# Shaping a minibinder for a PurC-like domain

How can a small protein grip a surface that mixes aromatic rings and aliphatic patches with charged side chains and polar loops? Covering nonpolar atoms is generally favorable, but polar groups that lose their water need new partners. That is the problem posed by this site on a purine catabolism PurC-like domain-containing protein from Microbacteriaceae.

Target sequence: MEAPMPATLSQLLAHPEFGLSAITPATVGDRDAPLSWAHSSELADPTPFLSPGQILLVTRVPEDVEPYVARLVTHGIAGLGFGTEVVCDGPPEALVEACTRGGLALFAVPYRTPFIAIARFVADRVAADAYARNI

Starting 65-residue minibinder: PRRYRRLTVEEAREEFGEAFDRELDEVFGPDFVVPPEVEDKMYFVYYPDTDELRFDNGFRQPPNQ

Predicted complex (target, then binder):
């Protein structure tokens, strides 16, 4: 029996029910780093409400994407999920380029996948890992 | 503009008891228990005009933004 694994972006992306699609290449960011939570916010600077290791889920981003991405990377955000077909069909090209250059993993979340389901998945994995460490 | 109060999990649980349990069940399903590791990252919003307590998923209420 292998030791429990922490929640990771790799596990989230592989979860068949969510239909997530990686947008940046696998080498961008660290898909195996432990996740701590998944938060949604469409503030221009959401980092006061975030902690390192979180995933940020959004349906739109500020027009000036370069400083936005830089703030998320500096704050230790593990990945950015863009909800499609709510405001836009997909993330702007400028966001994709900024994430690739800045080292922030970017993925698409289909309209049918509620952000809350992603948050539940991450929370359950965090709890399961914490429990396994304490037995 | 709709009035609201943003609450921590601790505040929402203490202030609303059974309504907190119902909202948590409705949003996450009946078997979800807030893990201690994520509790300080979760928030709730209370709307006095309709007496509603709702989990804050980030899309509900940015009226001061």
């Amino acid at each position: 029996m292998e030791a429990p694994m922490p929640a990771t972006l790799s596990q989230l992306l592989a979860h068949p029910e969510f239909g997530l699609s990686a947008i940046t290449p696998a080498t961008v960011g660290d898909r195996d780093a432990p996740l701590s939570w998944a938060h949604s916010s469409e503030l221009a600077d959401p980092t006061p409400f975030l902690s390192p290791g979180q995933i940020l889920l959004v349906t739109r981003v500020p027009e000036d994407v370069e400083p936005y991405v830089a703030r998320l990377v500096t704050h230790g955000i593990a990945g950015l999920g863009f909800g499609t077909e709510v405001v836009c069909d997909g993330p702007p090209e400028a966001l994709v380029e900024a994430c690739t250059r800045g080292g922030l993993a970017l993925f698409a979340v289909p309209y049918r996948t509620p952000f809350i389901a992603i948050a539940r998945f991450v929370a359950d994995r965090v709890a399961a890992d914490a429990y396994a460490r304490n037995i | 503009p709709r009035r609201y109060r943003r609450l921590t999990v601790e505040e929402a649980r203490e202030e609303f008891g059974e309504a907190f349990d119902r909202e948590l069940d409705e949003v996450f399903g009946p078997d979800f228990v807030v893990p201690p590791e994520v509790e300080d990252k979760m928030y709730f919003v209370y709307y006095p005009d309709t007496d509603e307590l709702r989990f804050d998923n980030g899309f509900r209420q940015p009226p001061n933004q």

All structures and binding effects here are computed, reflecting a prediction model's judgment of the interface rather than any measurement. Each mutant carries one or more swaps in the binder and is compared with the template, the best design so far.

## 1. What do p.Arg6Ile, p.Phe32Tyr and p.Phe59Arg do?

This mutant is predicted to bind better and becomes the template. In the binder's first strand, Ile6 rests against target Phe49, which arginine only grazed. Binder Tyr32 keeps the old ring's contact with target Arg120 and trades Ala123 for a hydrogen bond to Asp124. Binder Arg59 meets target Thr59 and Val86, whereas phenylalanine met Ser40 and Phe115.

The pose also shifts, giving binder Tyr43 a backbone hydrogen bond to target His39. Better nonpolar packing and the added hydroxyl may both help, but their shares cannot be separated.

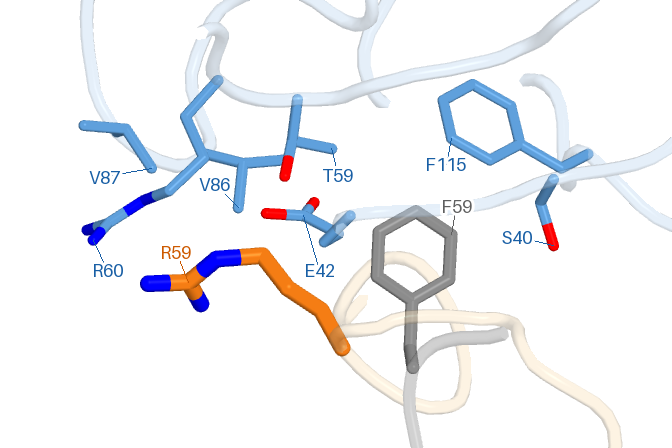
The p.Phe59Arg swap, with the old side chain gray, the new one orange and target residues, including Ser40, Thr59, Val86 and Phe115, blue. Dashes in these pictures mark polar contacts in a single prediction; only those that persist from model to model count as bonds in the text.

## 2. How do p.Glu37Tyr and p.Phe55Leu fare?

Predicted affinity decreases sharply, and the template stays. Its Glu37 lies against the target's helical Ala127 and Ala130, and its Phe55 against target His39. The mutant cannot be placed reliably, so crowding by tyrosine and the loss of the ring at binder position 55 are only possible explanations.

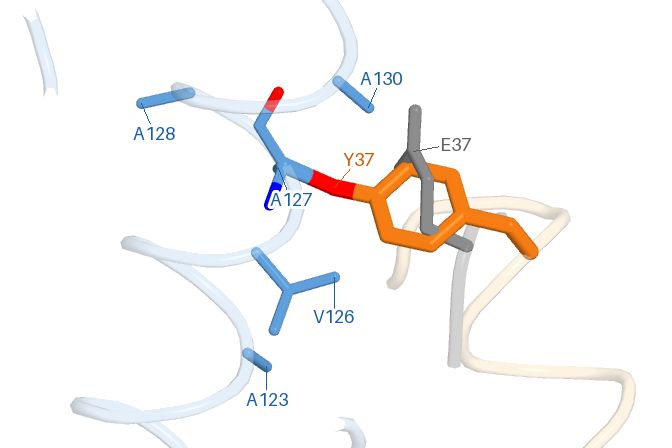
The p.Glu37Tyr swap near target Val126, Ala127 and Ala130.

## 3. What follows from p.Lys41Leu and p.Asn57Asp?

The result is a predicted gain, and both swaps are carried forward. Binder Leu41 touches target Ser36 and Trp37 as lysine did, perhaps offering the indole a better nonpolar partner. Binder Asp57, like the asparagine it replaces, only brushes the target.

Nearby, binder Asp56 gains a hydrogen bond to the backbone of target Glu42, despite approaching its negative charge, while binder Arg59 leaves target Val86. The benefit could therefore be partly indirect.

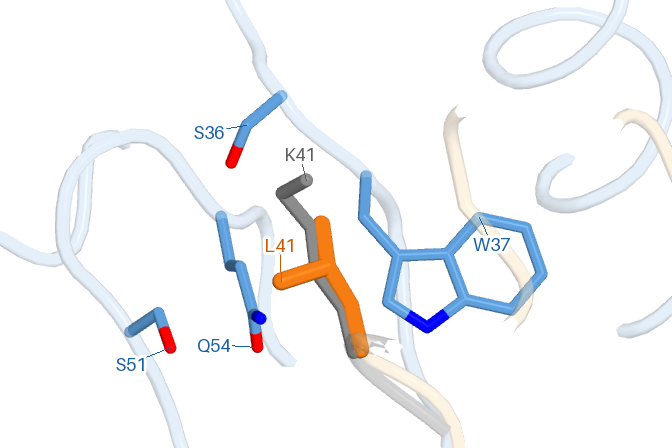
The p.Lys41Leu swap beside target Ser36 and Trp37.

## 4. What does p.Asp56Val change?

Predicted binding is greatly reduced, so aspartate stays. In the template, this loop residue hydrogen-bonds to target Ser41, to the backbone of Glu42 and, through its own backbone, to Ser40. The mutant has no dependable pose. Valine removes a like-charge pairing, but its side chain cannot hydrogen-bond, suggesting that the polar network outweighs the repulsion.

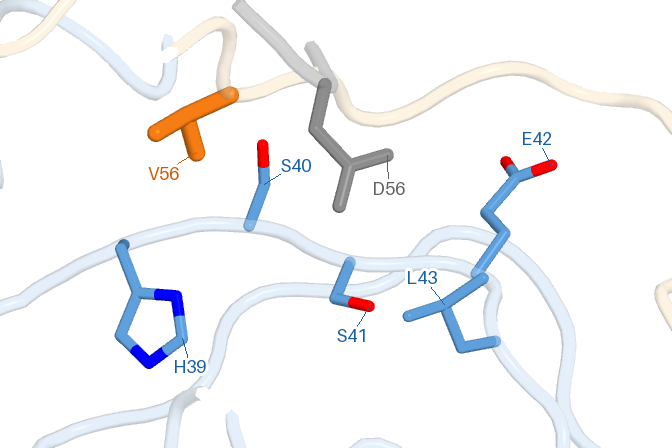
The p.Asp56Val swap beside target Ser40, Ser41 and Glu42.

## 5. What comes of p.Pro35Trp, p.Met42Tyr and p.Val45Phe?

Together they bring a large predicted loss and are dropped. The template's Pro35 sits against target Ala123 and Ala127, its Met42 touches target Trp37, and its Val45 has no lasting target contact. Three aromatic replacements might crowd the interface or disturb the binder's fold, but no trustworthy pose emerges to show which.

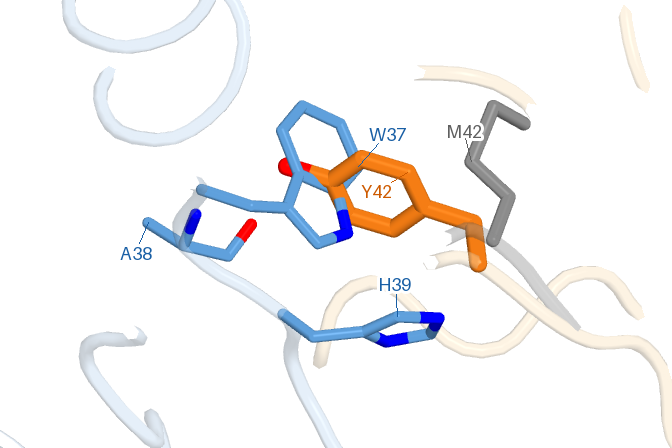
The p.Met42Tyr swap, overlaid on the template's pose, near target Trp37, Ala38 and His39.

## 6. How do p.Met42Asn and p.Arg59Trp compare with the template?

The mutant is predicted to bind far worse, and neither swap is kept. In the current template, Arg59 lies against target Gly83, Tyr111 and Phe115 and hydrogen-bonds to the backbones of Thr84, Val109, Pro110 and Thr113. Tryptophan cannot match arginine's array of donors, while asparagine offers target Trp37 less nonpolar surface than methionine. Either could contribute, though the mutant's placement is uncertain.

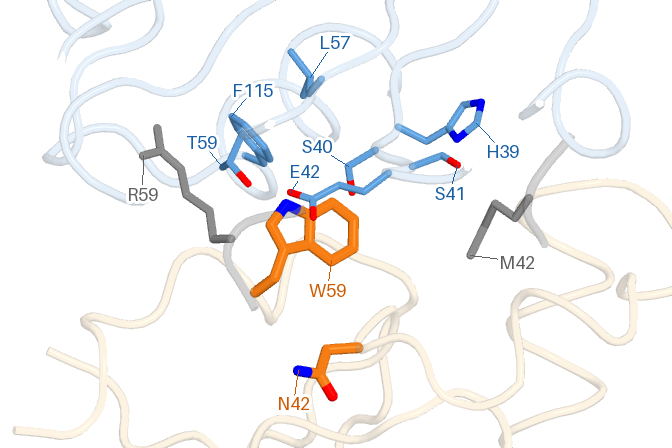
The p.Arg59Trp and p.Met42Asn swaps, with target His39, Ser40, Thr59 and Phe115.

## 7. What happens with p.Tyr4Ala, p.Ile6Thr and p.Tyr32Ile?

Predicted affinity falls steeply, leaving the template in place. Binder Tyr4 and Ile6 normally cover target Leu43 and Phe49, while binder Tyr32 hydrogen-bonds to target Asp124. The swaps shrink the nonpolar surface and remove that bonding hydroxyl, plausible costs that cannot be checked without a reliable pose.

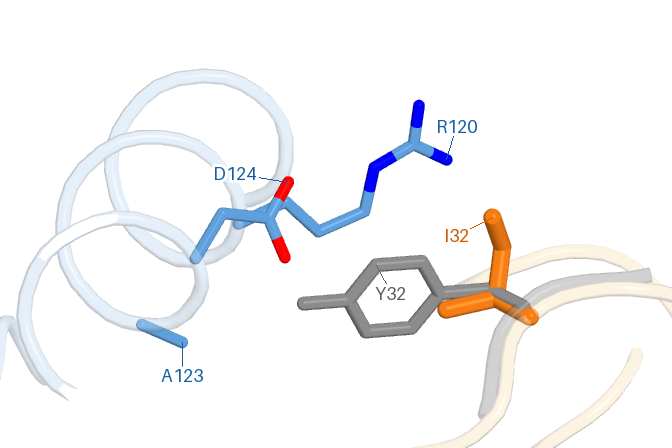
The p.Tyr32Ile swap, overlaid on the template's pose, near target Arg120, Ala123 and Asp124.

## 8. What is the effect of p.Gly58Pro?

Predicted binding is greatly improved, and this mutant becomes the template. Glycine made a backbone hydrogen bond to target Thr59. Proline gives that up but nestles among target Ser40, Ser41, Glu42, Thr59 and Phe115, and binder Asp57 settles against Ser40.

Here a single swap earns the credit. Its ring probably fills space that glycine left empty, and it may also stiffen the loop between binder Asp56 and Arg59, lowering the cost of ordering their hydrogen bonds.

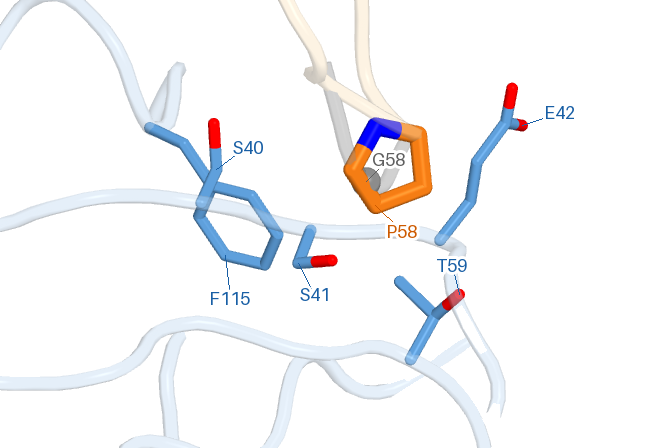
The p.Gly58Pro swap among target Ser40, Ser41, Glu42, Thr59 and Phe115.

## 9. Where do p.Ile6Ser and p.Tyr32Met lead?

They lead to a heavy predicted loss and are not retained. Serine has little of isoleucine's surface to offer target Phe49, and methionine lacks the ring and hydroxyl that tyrosine presents to target Arg120 and Asp124. The pose is unresolved, and as in mutant 7, both binder positions change together, so neither can be blamed alone.

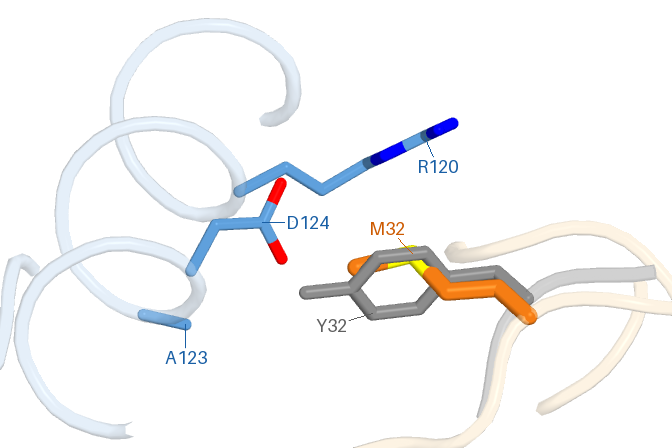
The p.Tyr32Met swap, overlaid on the template's pose, near target Arg120 and Asp124.

## 10. What do p.Leu41Met, p.Asp57Pro and p.Arg59Ser bring?

This mutant is predicted to bind much worse and is set aside. Binder Met41 retains target Ser36 and Trp37 and adds Gln54, and binder Pro57 still touches target Ser40. Binder Ser59, however, keeps none of arginine's contacts, and binder Tyr43 loses target His39. Serine is probably too short to reach the target backbone, although the other swaps may share the blame.

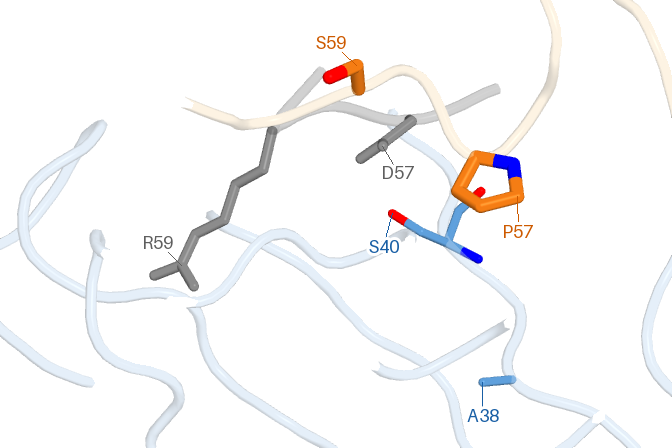
The p.Arg59Ser and p.Asp57Pro swaps, with the template overlaid on the new pose, near target Ala38 and Ser40.

## 11. How does p.Asp56Leu fare?

Predicted affinity decreases greatly, so Asp56 remains. Leucine resembles aspartate in branching but has no carboxylate to offer target Ser41 or the Glu42 backbone. Like valine, it yields no convincing pose, strengthening the inference that this position needs hydrogen bonding.

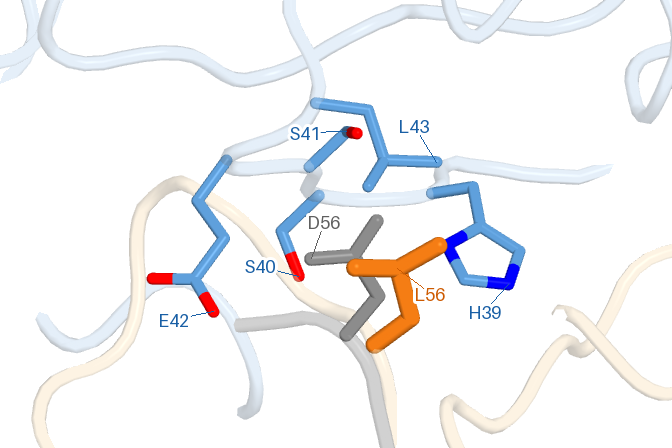
The p.Asp56Leu swap, overlaid on the template's pose, beside target Ser40, Ser41 and Glu42.

## 12. What results from p.Leu41Glu and p.Gln61Met?

A large predicted loss results, and the template is unchanged. Binder Leu41 contacts target Ser36 and Trp37, whereas binder Gln61 has no consistent partner on the target. A carboxylate beside the indole may be costly to strip of water, but the mutant's contacts are uncertain and neither swap is tested alone.

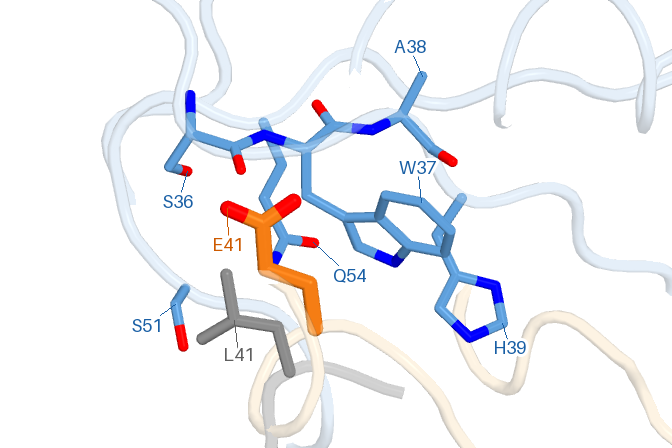
The p.Leu41Glu swap, overlaid on the template's pose, near target Ser36, Trp37 and Gln54.

## 13. What about p.Asp56Gln, p.Asp57Trp and p.Pro58Trp?

Predicted binding is severely reduced, and all three are discarded. These consecutive binder residues normally fit against the target loop from Ser40 to Glu42. A longer, neutral glutamine could upset the hydrogen bonds, and two tryptophans may not fit, though no firm pose confirms this.

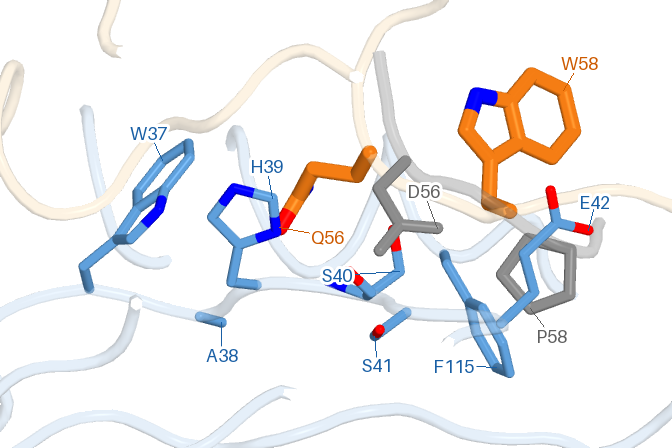
The p.Pro58Trp and p.Asp56Gln swaps, overlaid on the template's pose, near target Ser40, Ser41, Glu42 and Phe115.

## 14. What do p.Glu37Pro and p.Arg59Pro change?

The pair is predicted to bind far worse and is not adopted. Binder Pro37 only skims the target helix where glutamate met Val126, Ala127 and Ala130. Binder Pro59 touches target Glu42, Thr59 and Phe115 but forms none of arginine's hydrogen bonds. Binder Tyr43 and Tyr47 also lose hydrogen bonds, and new ones from binder Asp56 apparently fail to compensate.

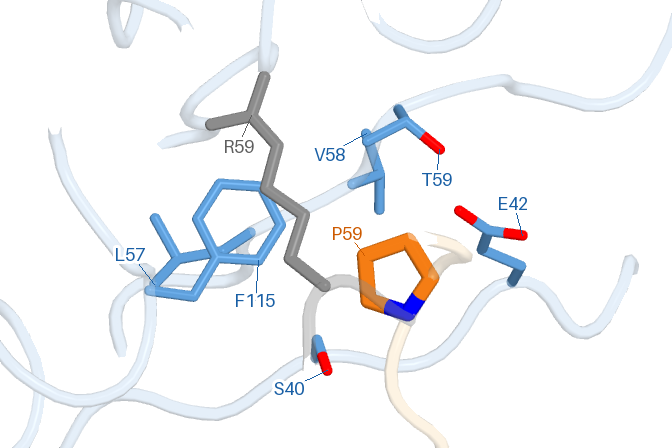
The p.Arg59Pro swap, with the template overlaid on the new pose, near target Glu42, Thr59 and Phe115.

## 15. How do p.Asp56Pro and p.Arg59Glu turn out?

Predicted affinity drops sharply, and the template stands. Proline removes the carboxylate beside target Ser41, while glutamate puts acceptors where arginine presumably donates to target backbone carbonyls. Both polar networks may suffer, although the mutant cannot be positioned with confidence.

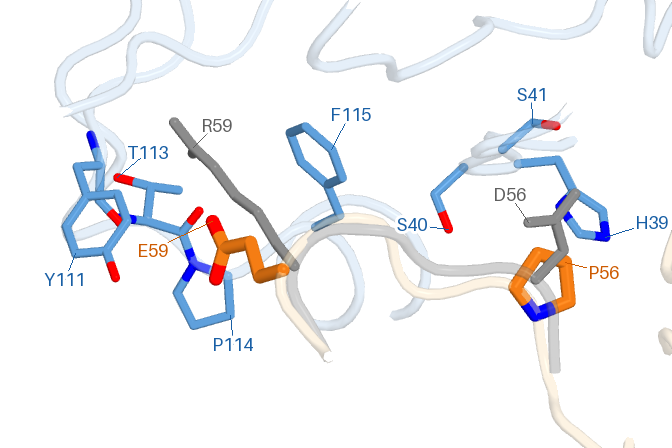
The p.Arg59Glu and p.Asp56Pro swaps, overlaid on the template's pose, near target Ser41, Tyr111, Thr113 and Phe115.

## 16. What follows from p.Ile6Arg and p.Pro58Phe?

The predicted loss is large, so neither is kept. Binder position 6 reverts to the arginine that scarcely reached target Phe49. Phenylalanine lacks proline's backbone constraint and may be too big for the space by target Ser40 and Phe115. With the pose in doubt, both explanations remain tentative.

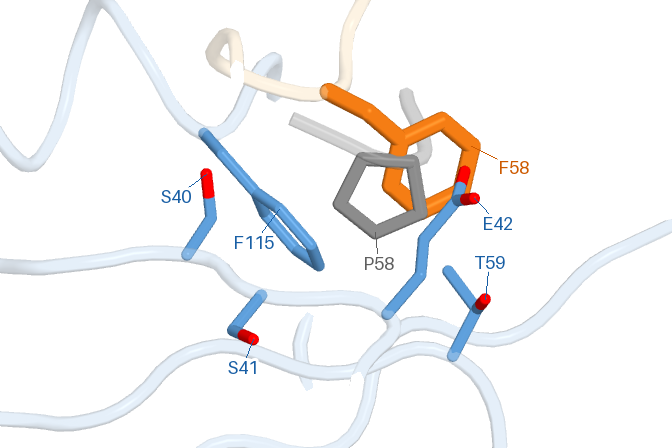
The p.Pro58Phe swap among target Ser40, Glu42, Thr59 and Phe115.

## 17. What happens with p.Ile6Arg, p.Phe55Tyr and p.Arg59Gln?

Predicted binding is much reduced, and the template is retained. The swaps alter the binder's partners for target Phe49 and His39 and replace the arginine that bonds to the target backbone. Glutamine is shorter and has fewer donors, a plausible handicap, but three changes and no secure pose leave the cause open.

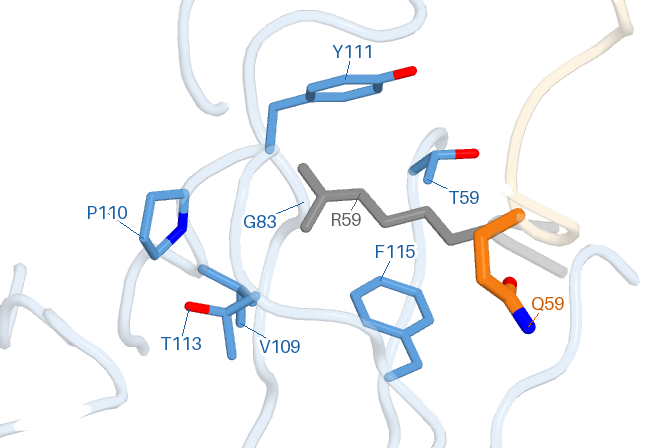
The p.Arg59Gln swap near target Gly83, Val109, Pro110, Tyr111 and Thr113.

## 18. What is the effect of p.Tyr43Asn and p.Pro58Arg?

This mutant is predicted to bind much worse and is dropped. From the binder's second strand, Tyr43 touches target His39, Leu43 and Phe49 and hydrogen-bonds to His39 and Ser41. Asparagine merely brushes His39 and Phe49. Binder Arg58 holds none of proline's contacts, so lost packing at both positions probably contributes.

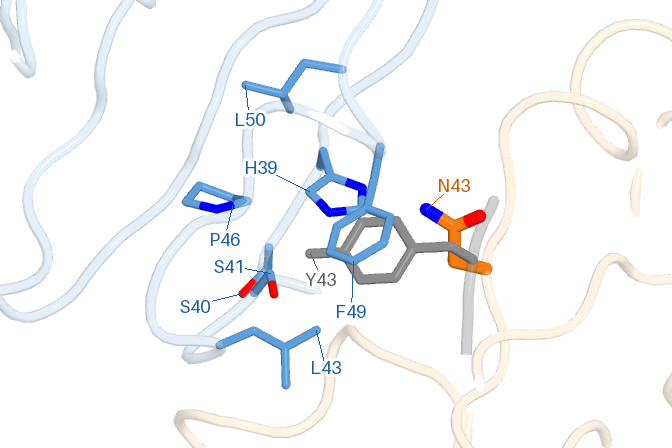
The p.Tyr43Asn swap near target His39, Ser41, Leu43 and Phe49.

## What this target wants from a binder

The best design is mutant 8, which is predicted to bind far better than the start and has a confidently modelled interface. It carries p.Arg6Ile, p.Phe32Tyr, p.Lys41Leu, p.Asn57Asp, p.Gly58Pro and p.Phe59Arg.

Final sequence: PRRYRILTVEEAREEFGEAFDRELDEVFGPDYVVPPEVEDLMYFVYYPDTDELRFDDPRRQPPNQ

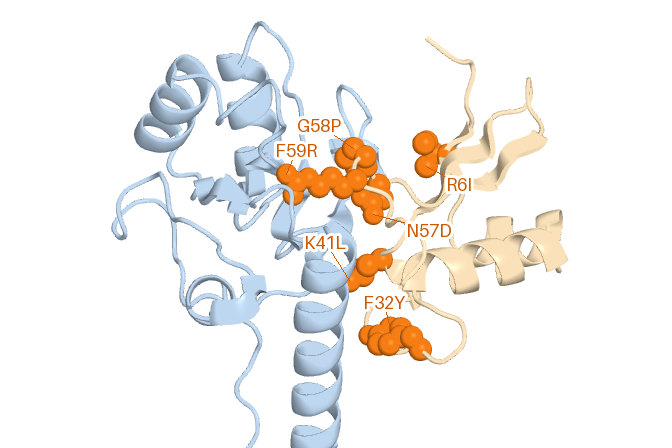
The final complex, with the target pale blue, the binder pale orange and side chains that differ from the start as orange spheres.

The predictions favor a binder loop with hydrogen-bonding aspartate at 56, compact proline at 58 and arginine at 59 reaching the target backbone. Single swaps support the first two, while the case for arginine rests on its contacts and on combined swaps.

Around this loop, they favor nonpolar or aromatic cover: binder Tyr4, Ile6 and Tyr43 over the target's Leu43 and Phe49 patch, and binder Phe28, Val38, Leu41 and Met42 around target Trp37. Binder Val27, Tyr32, Pro35 and Glu37 follow the target's helical surface, with the tyrosine bonding to Asp124. None of these is tested alone.

The predictions argue most directly against aliphatic replacements for binder Asp56. Less directly, they discourage giving up Arg59, putting bulky residues at 58, or placing small polar or charged side chains at 6, 41, 42 and 43, where the binder meets the target's aromatic rings.